Interviewer: This site mixes greasy helical surfaces with charged side chains, so a binder has to cover the first while accommodating the second. The target is a cyclic nucleotide-binding domain-containing protein from Calditrichota.

Target sequence: MTVKEVLSKHPFFKEFNDSQLNRIAEGSSFIQFNAGQFIFKEGEDARQFYLILNGMVSLEVHVPNRGPVNIERIDAQDVLGWSWLYPPHRWHFDARAEEEITALNIDGKFLLKMIEEDHEIGFNVMRRIAMVMEHRLQSTRLKLMQVYDIYKEPVLERQKWQSLL

Starting minibinder: MEEEEEEIIEILKKLYKIEKEETSIALDIAKELIENKDDEEAKKIAKKLLDAIKSGAKILVIASKIFPEYFEEVEDLLDEVEEVIEELTS

Here is the predicted structure of the unmutated complex.
Amino acid sequence: MTVKEVLSKHPFFKEFNDSQLNRIAEGSSFIQFNAGQFIFKEGEDARQFYLILNGMVSLEVHVPNRGPVNIERIDAQDVLGWSWLYPPHRWHFDARAEEEITALNIDGKFLLKMIEEDHEIGFNVMRRIAMVMEHRLQSTRLKLMQVYDIYKEPVLERQKWQSLL
Amino acid sequence: MEEEEEEIIEILKKLYKIEKEETSIALDIAKELIENKDDEEAKKIAKKLLDAIKSGAKILVIASKIFPEYFEEVEDLLDEVEEVIEELTS
């Protein structure tokens, strides 16, 4: 399949017209990642927008002395990375391939320039990104609540265990 | 046991910072979507995003009050979120 054909079939771009898709295709290329490979890491420059075509991505935060904490899994038909859109254009998470990944790589600076030049493209992208962000906020919040509940509850249980030891 | 508590606090610090920063960015996006008054689909999406933002902001406020040594107060953020939501519904 060509880049253009992949774009036209991807749910994120289904409301885009042929001219818009041709422009996006000019900044796009196929890419693969091996299982275990980092697609990007927190703090790195956010320069790419990924459409996941096959495989599973683990979106993680790295915690010193603990290791990775999984926030969300991202699979085929979904998108990866929106941090290229807003300053400071830096990734907030690590993205790690849980299995072999096939993706379409769209240059973030190219896409950002299109958004700034064409208000229709800009609003279409904004609507789709807002849906991604809504889901991401829910996932991060859920993890925050889970960790908070562990902190609150285990204090009492740890006191019990400590007194028995 | 101090080591486990430190790990949990580090996770909370990380998640808190991320949630706070993303909430602020998401609010900017919601405001931009609202500015297009003729797009009912955009308004619907903005409302869903604002609901998620409000829920997250409440959790940030709670965390900042329980752990003031580690987290900066964010009550102004919740006030801003509620003002934007009020504008949408008026």

How do they meet?

Designer: Every structure and outcome here is computed, and none comes from an assay. The binder's first helix runs from target Y151, past L144 and M133, to F123. Its second helix lies alongside, against target M131, E134 and R141. Each mutant is built on the best design so far, the incumbent, and compared with it. Substitutions always refer to the binder.

Interviewer: What happens with S24F and K48H?

Designer: The modelled interface improves, and both carry forward. Position 24 has no steady target contact as serine or phenylalanine, while position 48 only grazes target E134 either way. Binder E19 gains packing on target T140, but the contacts offer no clear explanation.

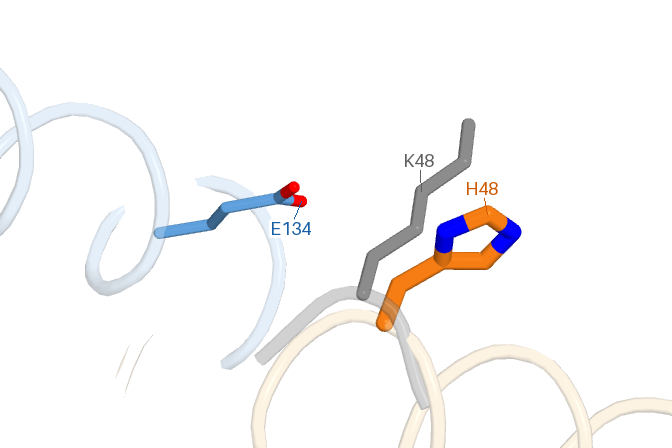
K48H is shown near target E134, with the old side chain gray, the new one orange and target residues blue. Only one of the repeated predictions is pictured each time, with dashes for its possible hydrogen bonds; the text goes by what most predictions agree on, which may be fewer bonds.

Interviewer: And I53V, in the second helix?

Designer: Predicted binding is stronger, making this the incumbent. Both side chains just brush target L137, and binder D28 and N36 actually lose contacts. Removing a methyl group may let the helices settle differently, though that is an inference.

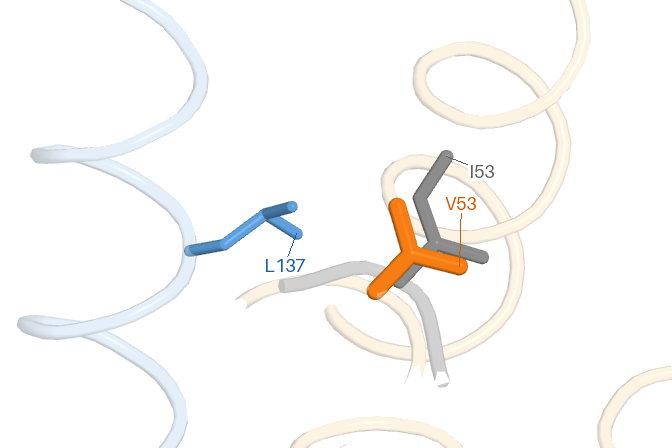
I53V is shown beside target L137.

Interviewer: How do E5R and A52S fare together?

Designer: They underperform badly in silico. R5 hydrogen-bonds to and packs on target Y151, which the glutamate hardly reached. S52 makes a backbone hydrogen bond to target R141 but gives up alanine's packing on E134 and L137. The new polar contacts may be poor compensation for lost packing.

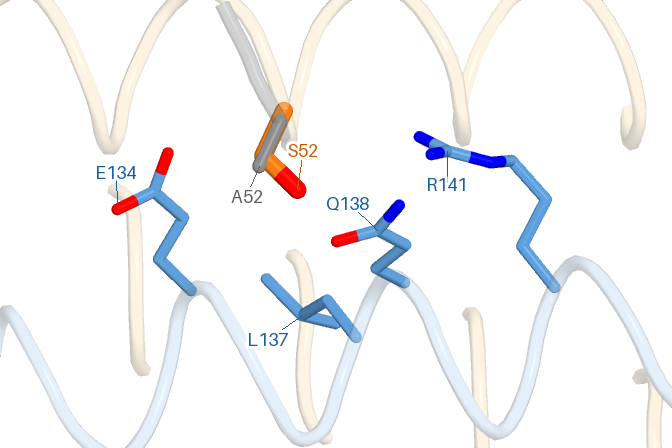
A52S is shown with target E134, L137, Q138 and R141.

Interviewer: Suppose E5R comes with E7M instead?

Designer: Predicted binding is reduced. R5 again engages target Y151, and M7 adds target W161 to the glutamate's contact with R66. In both E5R mutants, binder A63 loses target Y148 and binder I66 loses Y151. Arginine may disturb that aromatic patch, but it never appears alone.

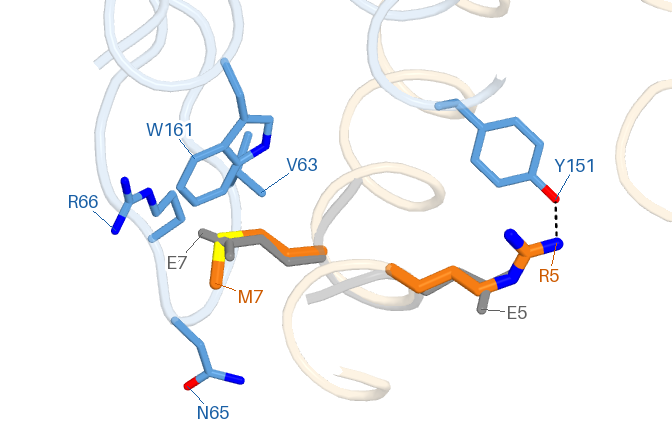
E7M and E5R are shown with target V63, N65, R66, Y151 and W161.

Interviewer: What about Y16A with V53I?

Designer: The modelled interface deteriorates sharply. Alanine loses the tyrosine's faint touch on target L144, and I53 still only skims L137. Undoing the helpful valine probably costs something. Y16 may also support the binder's own fold, since binder L15, E19 and E21 all lose contacts.

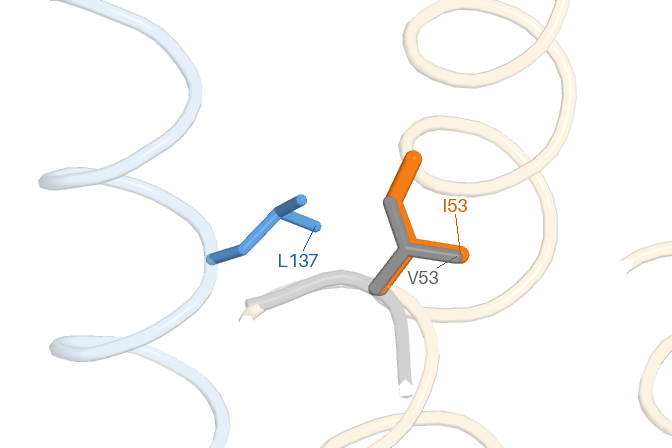
V53I is shown next to target L137.

Interviewer: Take E19I and L33R.

Designer: This mutant does far worse in silico, and no reliable pose emerges. In the incumbent, E19 rests on target R141, and L33 on target F123, M126 and R127. Putting a positive charge on a greasy patch beside another arginine is a plausible problem, although E19I could contribute.

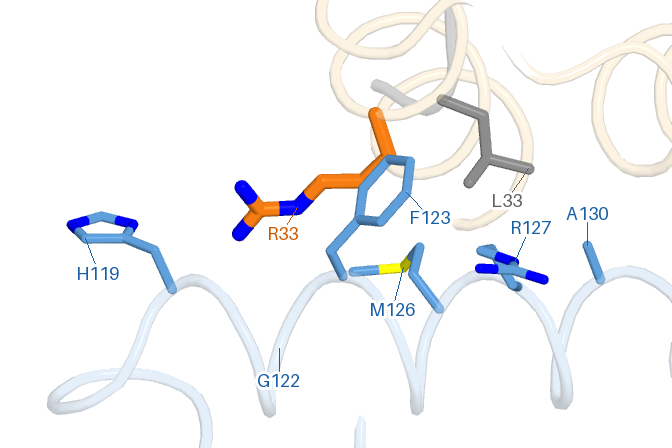
L33R, laid onto the earlier design's pose, is shown with target H119, G122, F123, M126, R127 and A130.

Interviewer: What do D28R and N36F do?

Designer: The pair is predicted to stabilize the complex and joins the incumbent. Neither old residue held a steady contact. Now R28 lies against target Y86, while F36 reaches target I115, H119, G122, F123 and M126. Glycine's lack of a side chain plausibly leaves room for a ring, and arginine often packs well on tyrosine. Their shares cannot be separated.

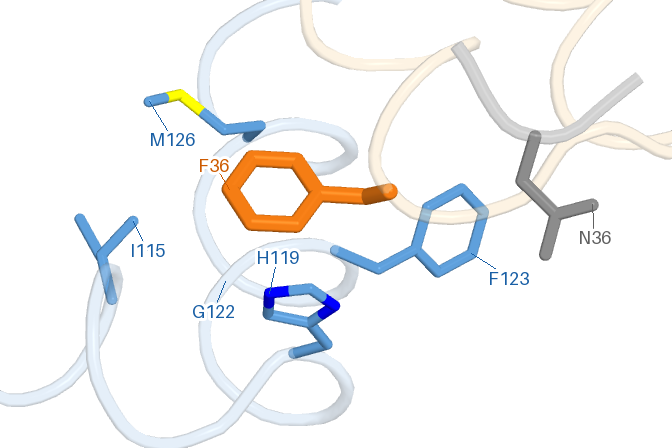
N36F is shown with target I115, H119, G122, F123 and M126, the old binder laid onto the new pose.

Interviewer: And E21P with I25V?

Designer: Predicted binding is much weaker. Position 21 still meets target H92, and position 25 still meets Y86 and M133, but binder L15 and I18 lose packing. Proline lacks the backbone NH that a helix needs, so I suspect it distorts the first helix.

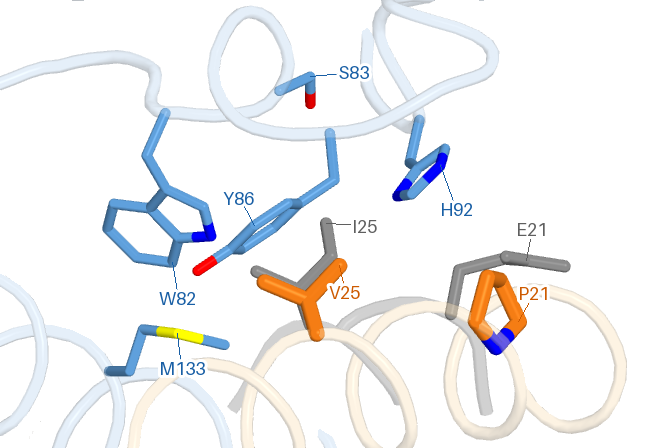
I25V and E21P are shown with target W82, S83, Y86, H92 and M133.

Interviewer: What does E22D do alone?

Designer: Predicted binding is essentially unchanged, so the incumbent stays. Glutamate hydrogen-bonds to target W82 and H92. The shorter aspartate keeps W82, drops H92 and packs on M133. The bond to H92 appears dispensable.

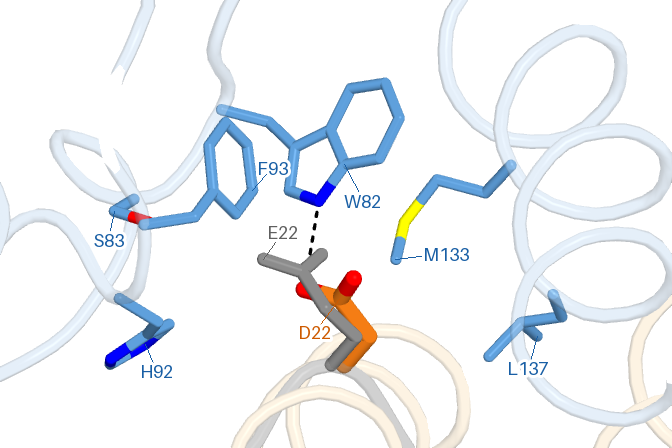
E22D is shown with target W82, S83, H92, F93, M133 and L137.

Interviewer: How about I25N and L33I?

Designer: They perform on a par with the incumbent in silico and are not kept. N25 holds target Y86 but leaves M133, which binder I29 picks up. I33 retains target F123 and M126 while losing R127. A similarly sized aliphatic residue seems acceptable there.

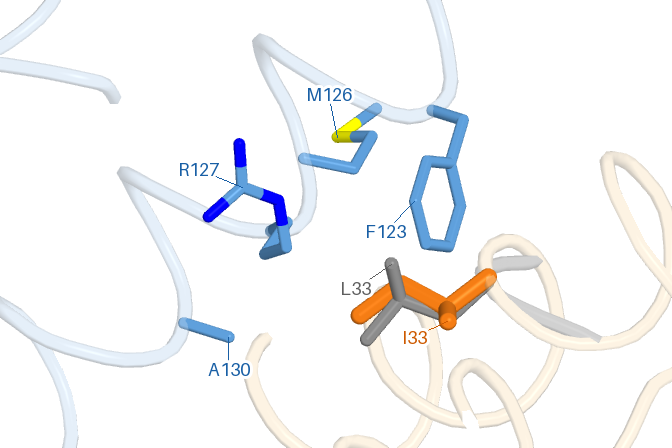
L33I is shown with target F123, M126, R127 and A130.

Interviewer: And L33Y paired with I62L?

Designer: They are predicted to destabilize the complex severely. Y33 contacts target F123, M126 and R127 just as leucine did, and position 62 stays on target Y148. Binder I8 loses target I150, but that also happens in the previous mutant. The contacts don't explain the drop; tyrosine's bulk or hydroxyl may fit poorly.

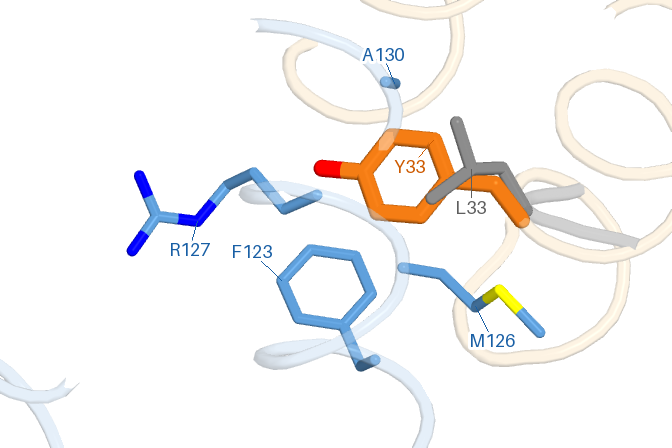
L33Y is shown with target F123, M126, R127 and A130.

Interviewer: What comes of L15F?

Designer: Predicted binding is weaker. Leucine sits among target I71, K143, L144 and V147, whereas phenylalanine retains only I71 and L144. Binder I11 and I18 lose contacts too. Since this substitution comes alone, it suggests that shape matters here beyond being hydrophobic.

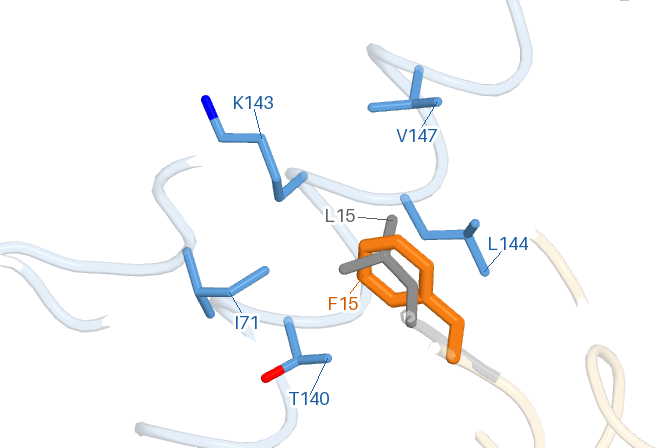
L15F is shown with target I71, T140, K143, L144 and V147.

Interviewer: What about L15I with F36A?

Designer: The modelled interface deteriorates greatly. I15, branched nearer the backbone than leucine, also loses target K143 and V147. A36 abandons the entire patch around target F123. Either loss could hurt, and both are consistent with the incumbent's side chains fitting these sites better.

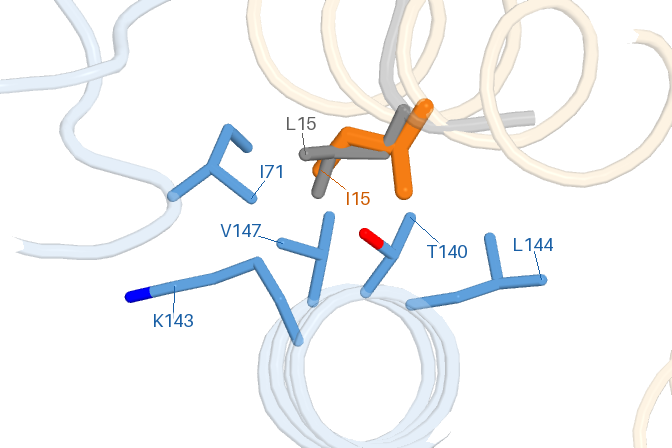
L15I is shown with target I71, T140, K143, L144 and V147.

Interviewer: How do A26S and I59V compare?

Designer: They outperform the incumbent in silico and are carried forward. S26 only grazes target M133 and L137, where alanine packed on M133. V59 preserves isoleucine's contacts with target R141, L144 and M145. Elsewhere, binder E19 gains a hydrogen bond to the backbone of target R141, and binder E22 packs on R136. A subtle reseating may be responsible, but neither substitution is isolated.

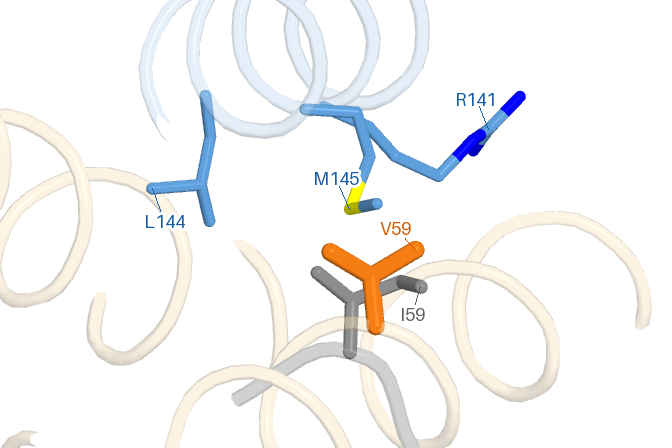
I59V is shown with target R141, L144 and M145.

Interviewer: And S26I with F36W?

Designer: Predicted binding falls a long way. I26 packs on target M133 and L137, and W36 reaches target I115 and H119, which F36 no longer does in this incumbent. Yet binder L15 loses target V147, and binder E19 loses T140 and L144. The larger side chains may prop the helix away from those contacts.

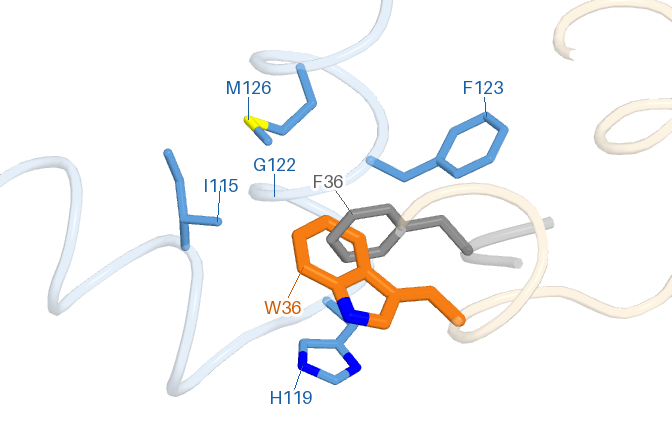
F36W is shown with target I115, H119, G122, F123 and M126.

Interviewer: What happens with E22V and S55E?

Designer: Predicted binding hardly moves, and the incumbent stands. V22 keeps target W82 and L137 and adds F93, but loses M133, R136 and the hydrogen bond to T140, which binder E19 now supplies. E55 packs on target R141 as serine did, without forming a salt bridge. Position 22 apparently need not be acidic.

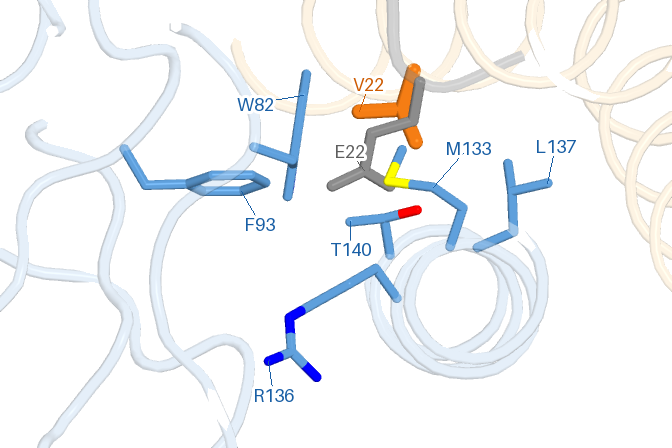
E22V is shown with target W82, F93, M133, R136, L137 and T140.

Interviewer: Consider L12V and E19L.

Designer: The modelled interface is about as good as before, so neither is adopted. V12 trades target V147, Y148 and Y151 for L144. L19 stays on target T140 and R141 but loses L144 and the backbone hydrogen bond. That bond looks optional, unless the substitutions offset each other.

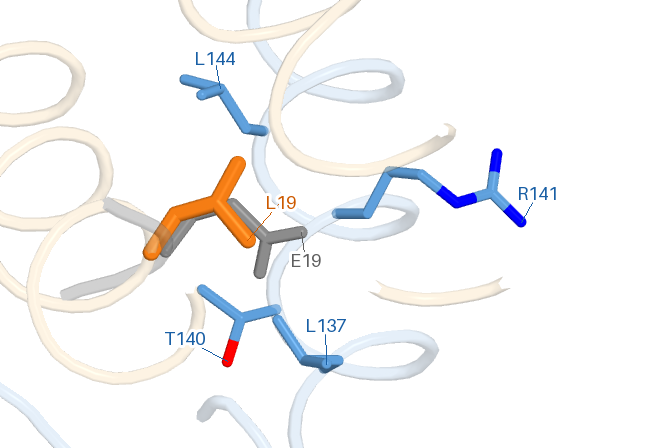
E19L is shown with target L137, T140, R141 and L144.

Interviewer: And K14R with E21G?

Designer: The mutant underperforms in silico. R14 keeps lysine's salt bridge to target E42 and packing on V61, and hydrogen-bonds to the backbone of target H62. G21 loses target W82 and scarcely reaches H92, while neighboring binder E22 loses contacts as well. Glycine may loosen the helix, though arginine could share the blame.

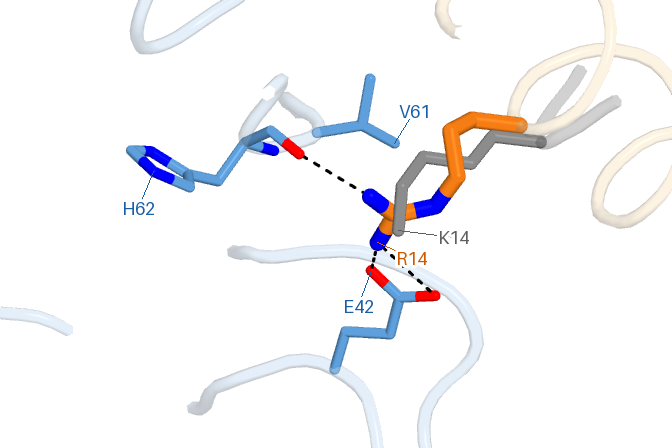
K14R is shown with target E42, V61 and H62.

Interviewer: Which design comes out on top?

Designer: The one carrying S24F, A26S, D28R, N36F, K48H, I53V and I59V. Its predicted binding is far stronger than that of the start, and its modelled interface is confident.

Final sequence: MEEEEEEIIEILKKLYKIEKEETFISLRIAKELIEFKDDEEAKKIAKHLLDAVKSGAKVLVIASKIFPEYFEEVEDLLDEVEEVIEELTS

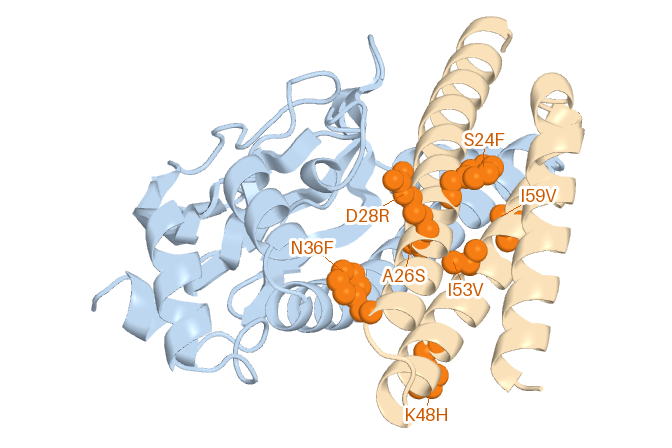
The whole final complex is shown with the target pale blue, the binder pale orange and side chains that differ from the start as orange spheres.

Interviewer: So what does this target want from a binder?

Designer: The predictions favor a long, intact helix with a well-fitted hydrophobic face. Binder I8, I11 and L12 cover the region around target V147 and Y151, and leucine at 15 nests between target I71 and L144. Farther along, I29, an aliphatic residue at 33 and phenylalanine at 36 cover the patch around target M126 and F123. Binder K14 pairs with target E42, and R28 rests on target Y86.

On the second helix, binder I45, L49 and A52 pack along the target from R127 to L137, and binder I62 and I66 meet target Y148. Compact residues are favored at 26, 53 and 59, while 19, 22 and 25 seem more forgiving.

The predictions argue against phenylalanine at 15. More tentatively, because these come in pairs, they disfavor proline or glycine at 21, arginine at 5, arginine or tyrosine at 33, and alanine or tryptophan at 36. Extra local contacts are a poor guide when packing is lost elsewhere.